Stepwise editing of a nanobody against a DUF1330 protein

The target was a DUF1330 domain-containing protein from Rhodobacterales, possibly a single domain of it. The site examined here spanned helical residues and neighbouring strands, with a mixture of hydrophobic and charged side chains.

Target sequence: MAVTVLALTTLHPGGDAALQTYLDVVGPLMESAGARLVSRHAVARVLAGDGPARYVSLVSYPSEAAVREVFESPAYLALSSVKAAAFSHYEVSLLDRMV

Starting nanobody (VHH): EVQLVESGGGLVQPGGSLRLSCTTSTSGLFIDVMGWYRQAPGKQRELVASITRDGSTNYADSMKGRFTISRDNARNTVFLEMNNLTTEDTAVYYCNARIPFGDDRIFDYWGQGTQVTVSS

Co-folded model of the target and the binder:
Amino acid sequence: MAVTVLALTTLHPGGDAALQTYLDVVGPLMESAGARLVSRHAVARVLAGDGPARYVSLVSYPSEAAVREVFESPAYLALSSVKAAAFSHYEVSLLDRMV
Amino acid sequence: EVQLVESGGGLVQPGGSLRLSCTTSTSGLFIDVMGWYRQAPGKQRELVASITRDGSTNYADSMKGRFTISRDNARNTVFLEMNNLTTEDTAVYYCNARIPFGDDRIFDYWGQGTQVTVSS
């Protein structure tokens, strides 16, 4: 059963090199797992509340097991310092479809 | 980092055709726009055609309907079919891939180029 992952990110000023490193590692991992970018949006304006992040991305995976292949992989787990340098806000969540 | 590999260039007579291809050597999951640019000796690099992941195309006005861009997202490959070539089309053709993040964060990747020579 296909599943959706939500990514909420804000880029760290001056973090372009780290962002490049992150994308070079995570891109192949996500493609090997069968991930497909559904949509990516920049928050144009916060209408209520504090706002979630600068960017909102939805990524489809063929299964929850495919999500674990990425997010539990040694290559992904080794990225914690790279992620801290690339993003000032970084949250990734597996979503359940309610409707 | 994304690396782009072009192929399909060469020598062709006026009126002939060539098909260029460009493949990323790594993941293209985040690449939204791919395209072709060209640069003739002594001239600035100019857009030939670009295509989004969704298939929307953009062609330079000088194309005159002779060139067609297409894209295979599964293979991270972009193609340029060039028909009715003239000596004016002689140039190095460069593949481009673009990851737009907004906020001025655009990562552009360029291939090494492939020579197209149109000569009788």

Residues were numbered sequentially along each chain, not by an antibody scheme. All structures and binding outcomes below were computed, and none was measured. Each step edited the reference, meaning the best nanobody up to that point.

Step 1. S27->I and F30->I in CDR1 were combined with I99->L and Y109->F in CDR3. The starting design had no reliable placement on the target, so its contacts were unknown. The variant ranked worse. It could not be placed with confidence either, leaving no structural explanation.

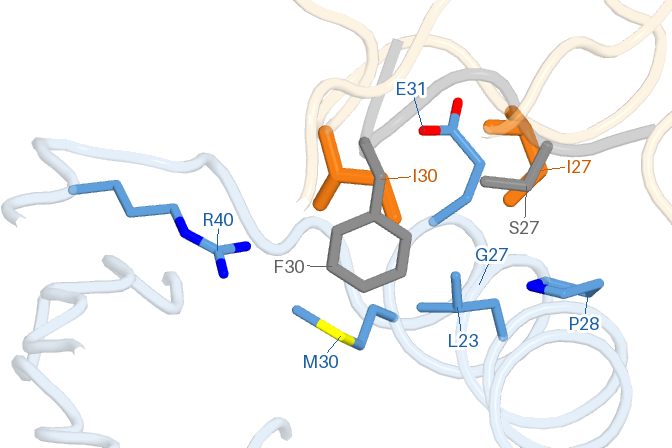
S27->I and F30->I near target L23, M30, E31 and R40, with old side chains gray, new ones orange and target residues blue. The close-ups each come from a single predicted structure, whose polar contacts are dashed; the text follows the consensus of the predictions, so the two can differ.

Step 2. F101->S exchanged a CDR3 aromatic ring, whose contacts were undefined, for a small polar group. This ranked worse than the reference. The binding mode remained uncertain, so contacts could not account for the decline.

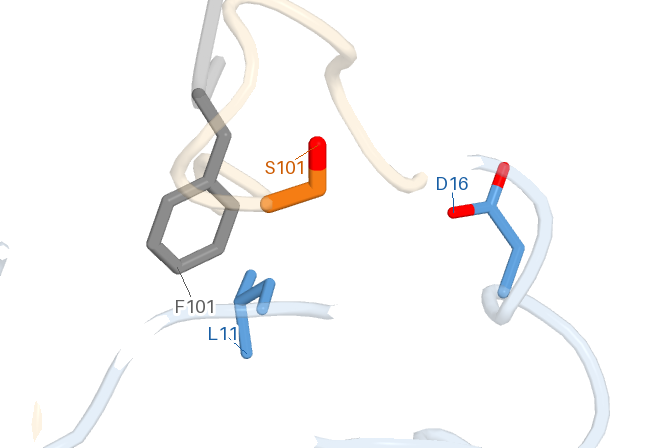
F101->S near target L11 and D16, with the old binder superposed on the new pose.

Step 3. L29->H in CDR1 accompanied P100->W, D103->I and R105->D in CDR3, all at positions without assigned partners. The result ranked worse, again with no dependable pose, and no single edit could be blamed. The starting design remained the reference.

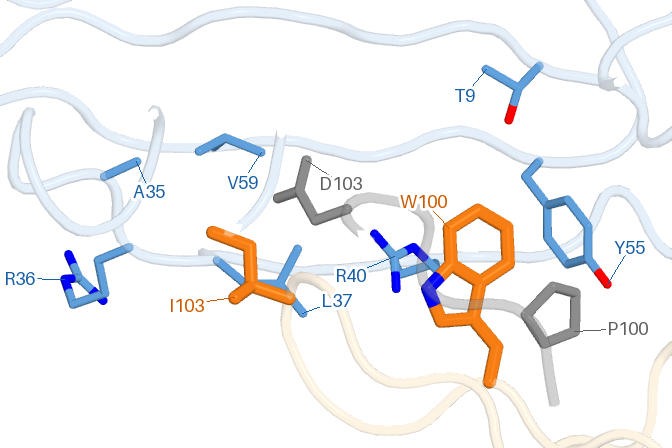
D103->I and P100->W near target L37, R40 and Y55, with the old binder superposed on the new pose.

Step 4. S27->G removed a CDR1 side chain with no established contacts. The variant ranked better and became the reference. A well-defined complex emerged, in which the backbone of binder G27 hydrogen-bonded to target E31. Glycine permits conformations that other residues disfavor, and may have let the loop turn its backbone toward the carboxylate.

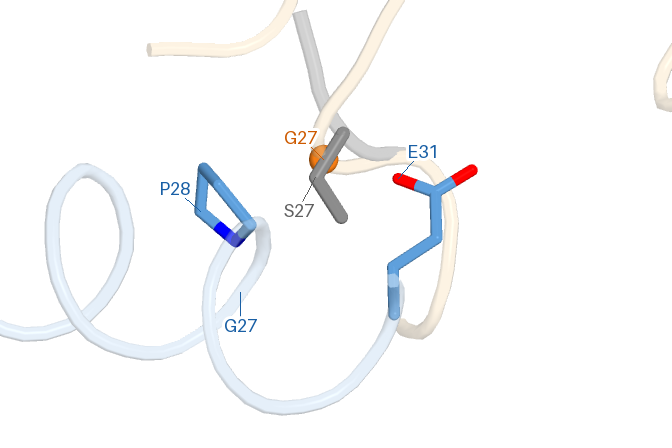
Binder S27->G near target G27, P28 and E31.

Step 5. L29->I was paired with R105->K. The leucine had rested against target M30, R36 and L37. The arginine had touched target L11, formed a salt bridge with D16 and hydrogen-bonded to the H12 backbone. The pair ranked better and was kept. Binder I29 contacted target G27, M30, A35 and R36, while binder K105 retained target L11 and D16, added L19 and bonded to the P13 backbone instead. Either side chain might have fitted more closely, as their effects were not separated.

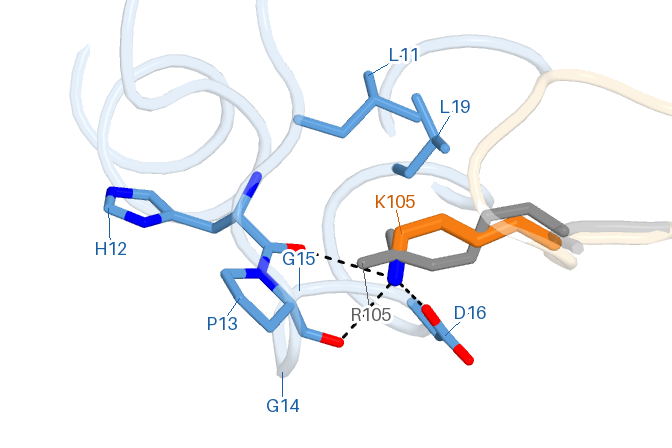
R105->K near target L11, H12, P13, D16 and L19.

Step 6. I29->L and F30->P were made in CDR1. The isoleucine had lain against target G27, M30, A35 and R36, and the phenylalanine against target L23, V26, G27 and M30. The design ranked far worse and lost its defined placement. Leucine had been compatible with a pose in step 4, so proline, which removes both the aromatic ring and a backbone NH, was the likelier cause.

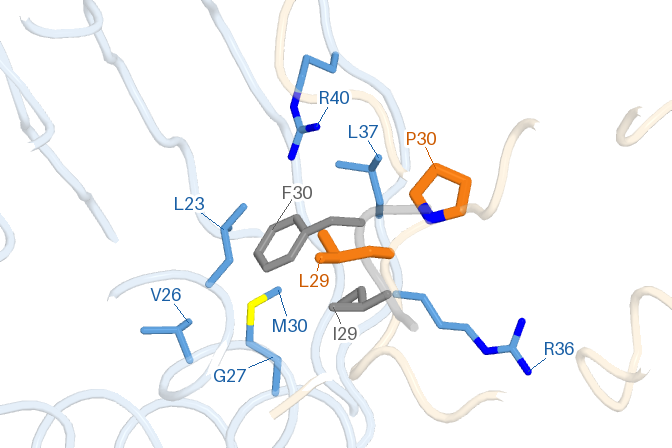
I29->L and F30->P near target L23, V26, M30 and R36.

Step 7. F101->L and D103->E altered CDR3. The phenylalanine had contacted target L11, L19, L23 and R40, and the aspartate had touched target L11 and hydrogen-bonded to Y55. The variant ranked about the same, and the reference stood. Binder L101 packed only against target L19 but kept a backbone bond to R40. Binder E103 still bonded to target Y55 and formed a salt bridge with R54, while binder Y109 lost its hydrogen bond to target D24. Gains and losses may have cancelled.

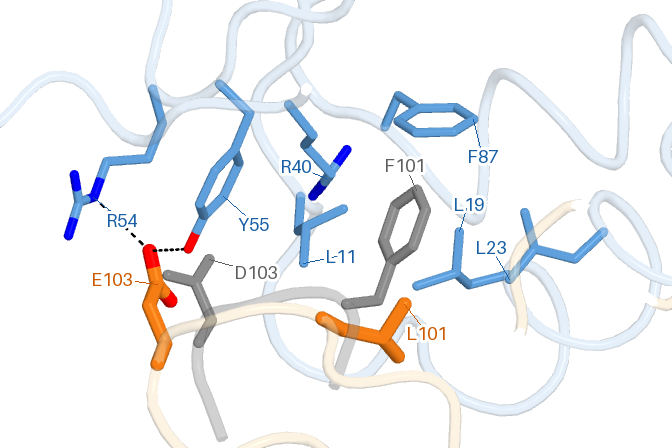
F101->L and D103->E near target L19, R40, R54 and Y55.

Step 8. F30->N put an amide in place of the ring covering target L23, V26, G27 and M30. This edit alone ranked far worse, and the complex was no longer reliably predicted. A small polar group probably could not cover that nonpolar helical surface.

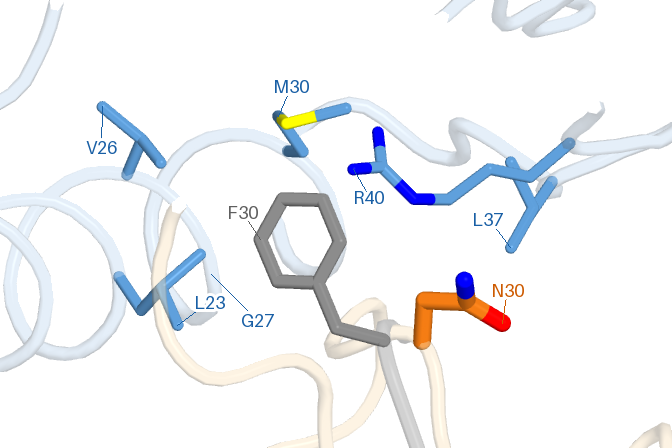
F30->N near target L23, V26, G27 and M30, with the variant superposed on the earlier pose.

Step 9. P100->I replaced a CDR3 proline that made no persistent target contact. It ranked better and was carried forward. The isoleucine also lacked a steady partner, but binder F107 now packed against target D16, and binder Y109 against target D24. The benefit was probably indirect, with a less constrained backbone letting nearby residues settle.

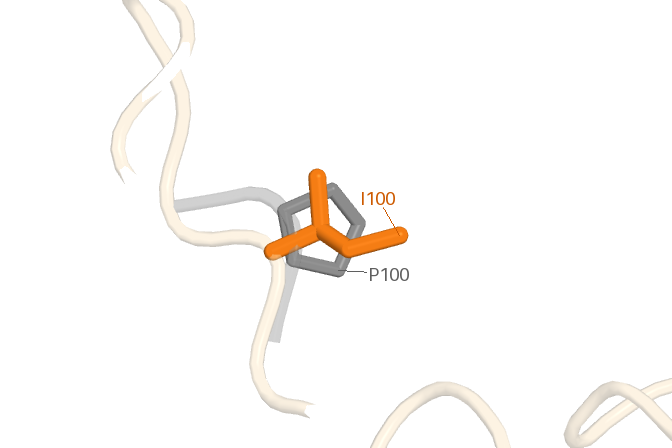
P100->I, with no target residue near enough to be drawn.

Step 10. G28->F added a ring to a CDR1 residue whose backbone had hydrogen-bonded to target E31. The variant ranked worse. Binder F28 only grazed that glutamate, and binder D103 lost its packing against target L11 and Y55. In this sequence context, those losses apparently outweighed new contacts from binder T26 to target P28 and from the binder I100 backbone to target R40.

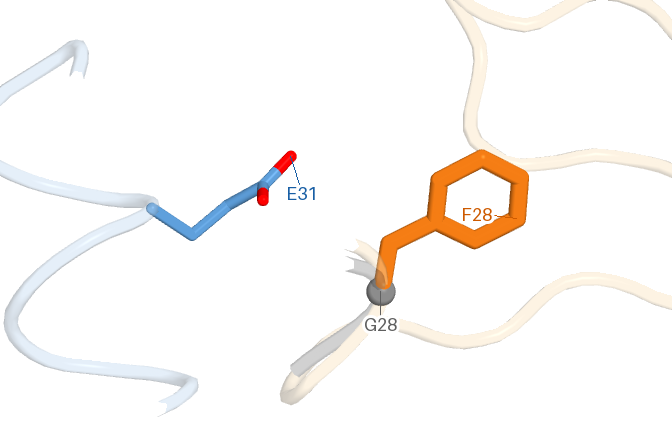
G28->F near target E31.

Step 11. I99->F was combined with D103->A. The isoleucine had touched target L23, while the aspartate had contacted target L11, hydrogen-bonded to Y55 and formed a salt bridge with R54. Together the edits ranked far worse. Binder F99 reached target L23 and R40, but the alanine merely brushed target Y55. Despite some gains elsewhere, backbone bonds to target D24 and E31 disappeared. Loss of the carboxylate, crowding by the new ring, or both could have been responsible.

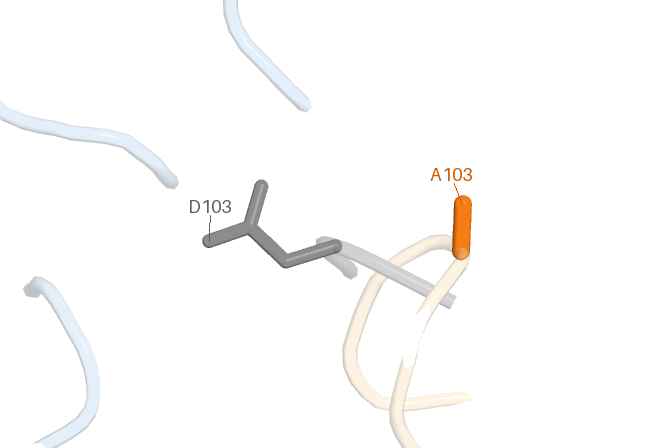
D103->A, with the old binder superposed on the new pose and no target residue near enough to be drawn.

Step 12. T26->D, F30->V, F101->V and K105->R were introduced together. The threonine had skimmed target P28 and E31, the two rings had covered surfaces around target L23, and the lysine had paired with target D16. The combination ranked far worse and gave no trustworthy pose. Shrinking both aromatic residues plausibly removed too much hydrophobic packing, although no edit was isolated.

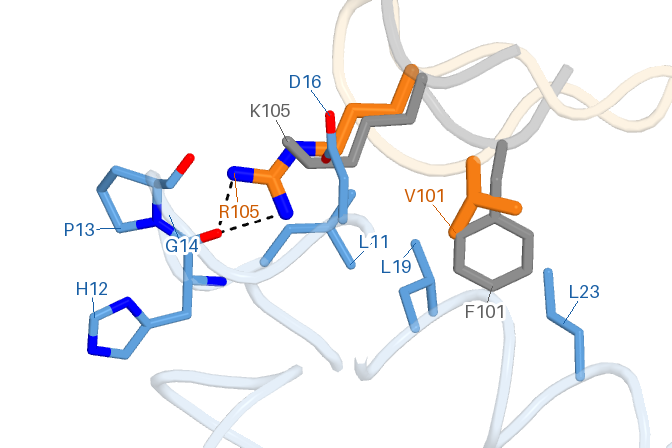
K105->R and F101->V near target L11, D16, L19 and L23.

Step 13. G28->F and F30->W were joined by F101->W and G102->S. In CDR1, the glycine had bonded to target E31 and the ring had covered target L23, G27 and M30. In CDR3, the ring had contacted target L11, L19, L23 and R40, and the glycine had lightly touched target L11 and Y55. The design ranked better, and all four edits entered the reference. Binder F28 now packed against target E31 with the backbone bond intact, and binder I29 bonded there too. Binder W30 added target L37 and a hydrogen bond to the target L23 backbone. Binder W101 preserved the earlier contacts and S102 met target Y55, although binder D103 lost several interactions. Tryptophan's broader ring and NH donor may have helped, but credit belonged to the set.

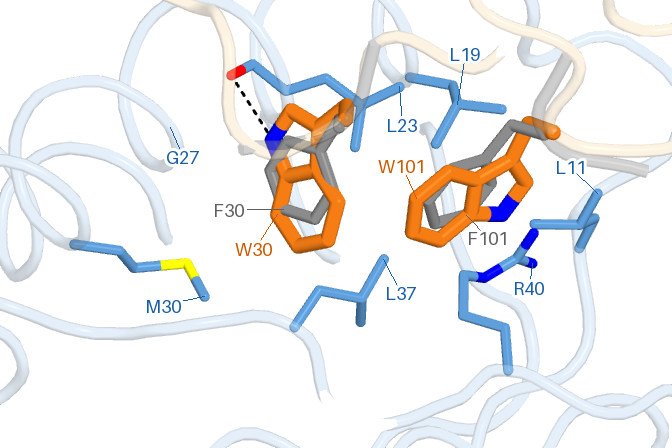
F101->W and F30->W near target L11, L19, L23, M30, L37 and R40.

Step 14. D104->R reversed the charge of a CDR3 residue in marginal contact with target D16. It ranked far worse. The arginine found no stable partner, and contacts were lost from binder E1, K105 and F107 to target D24, L19 and D16, respectively. The aspartate may have supported the loop's shape, which a positive charge beside binder K105 could have disturbed.

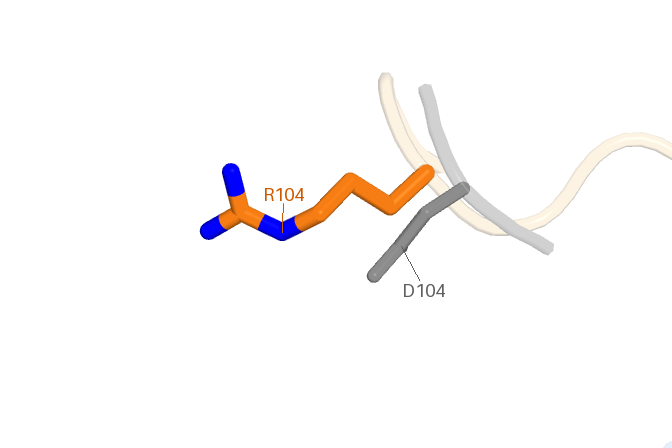
D104->R, with no target residue near enough to be drawn.

Step 15. K105->A truncated a lysine that had packed against target L11 and L19, bonded to the P13 backbone and formed a salt bridge with D16. The variant ranked better and was adopted. Alanine made only glancing contact with target L11, D16 and L19, so the contacts did not explain the gain. Possibly the cost of ordering and desolvating the lysine had exceeded its contribution.

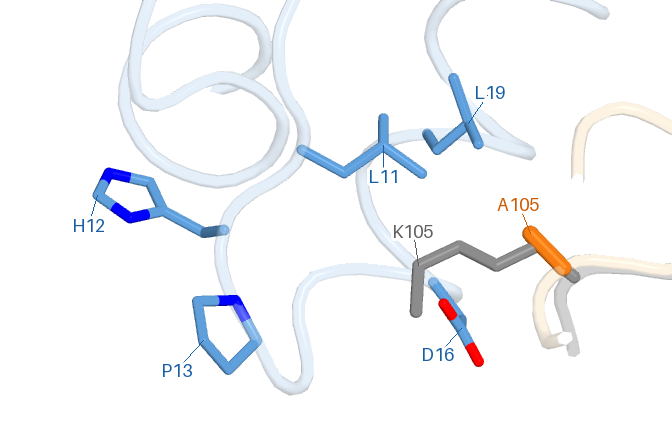
K105->A near target L11, P13, D16 and L19.

Step 16. W30->V replaced the indole that lay over target L23, V26 and M30 and hydrogen-bonded to the L23 backbone. The design ranked far worse, and its placement became uncertain. Valine is nonpolar but small, suggesting that this position needed a broad ring as well as hydrophobicity.

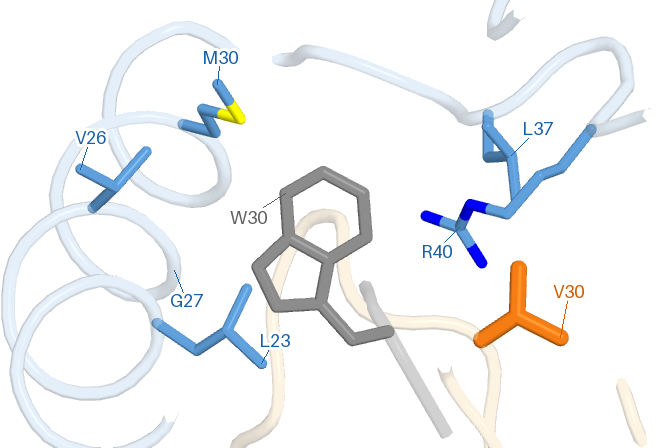
W30->V near target L23, V26, G27 and M30.

The best design overall came from step 15. It carried S27->G, G28->F, L29->I, F30->W, P100->I, F101->W, G102->S and R105->A, ranked far better than the start, and had a confidently predicted interface.

Final nanobody: EVQLVESGGGLVQPGGSLRLSCTTSTGFIWIDVMGWYRQAPGKQRELVASITRDGSTNYADSMKGRFTISRDNARNTVFLEMNNLTTEDTAVYYCNARIIWSDDAIFDYWGQGTQVTVSS

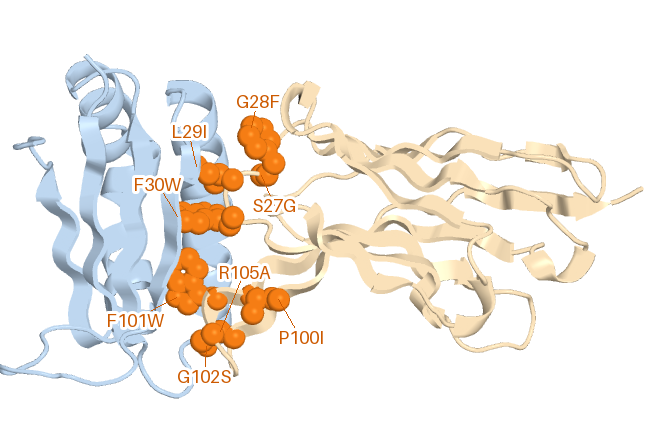
The final complex, with the target pale blue, the binder pale orange and side chains that differ from the start as orange spheres.

The predictions favored a binder that covered the hydrophobic surface around target L23 from both CDR1 and CDR3. The clearest preference was for a large aromatic residue at binder position 30, against target L23, V26 and M30. Binder W101 covered target L11, L19, L23 and R40, although leucine was tolerated there alongside D103->E. Binder F107 added packing against target D16, L19, Q20 and L23, and the aliphatic binder I29 lay against target M30, A35 and R36.

Around this core, the favored design offered target E31 backbone hydrogen bonds from binder positions 27 to 29, with glycine preferred over serine at 27. Binder Y109 hydrogen-bonded to target Q20 and D24, and the backbone of framework E1 bonded to that of target D24 despite their like charges. In CDR3, isoleucine was favored over proline at 100, and alanine over a salt-bridging lysine at 105.

The predictions argued against small or polar residues at binder position 30, arginine at 104, and I99->F combined with D103->A. Phenylalanine at binder position 28 was disfavored alone and accepted only with the accompanying edits at 30, 101 and 102.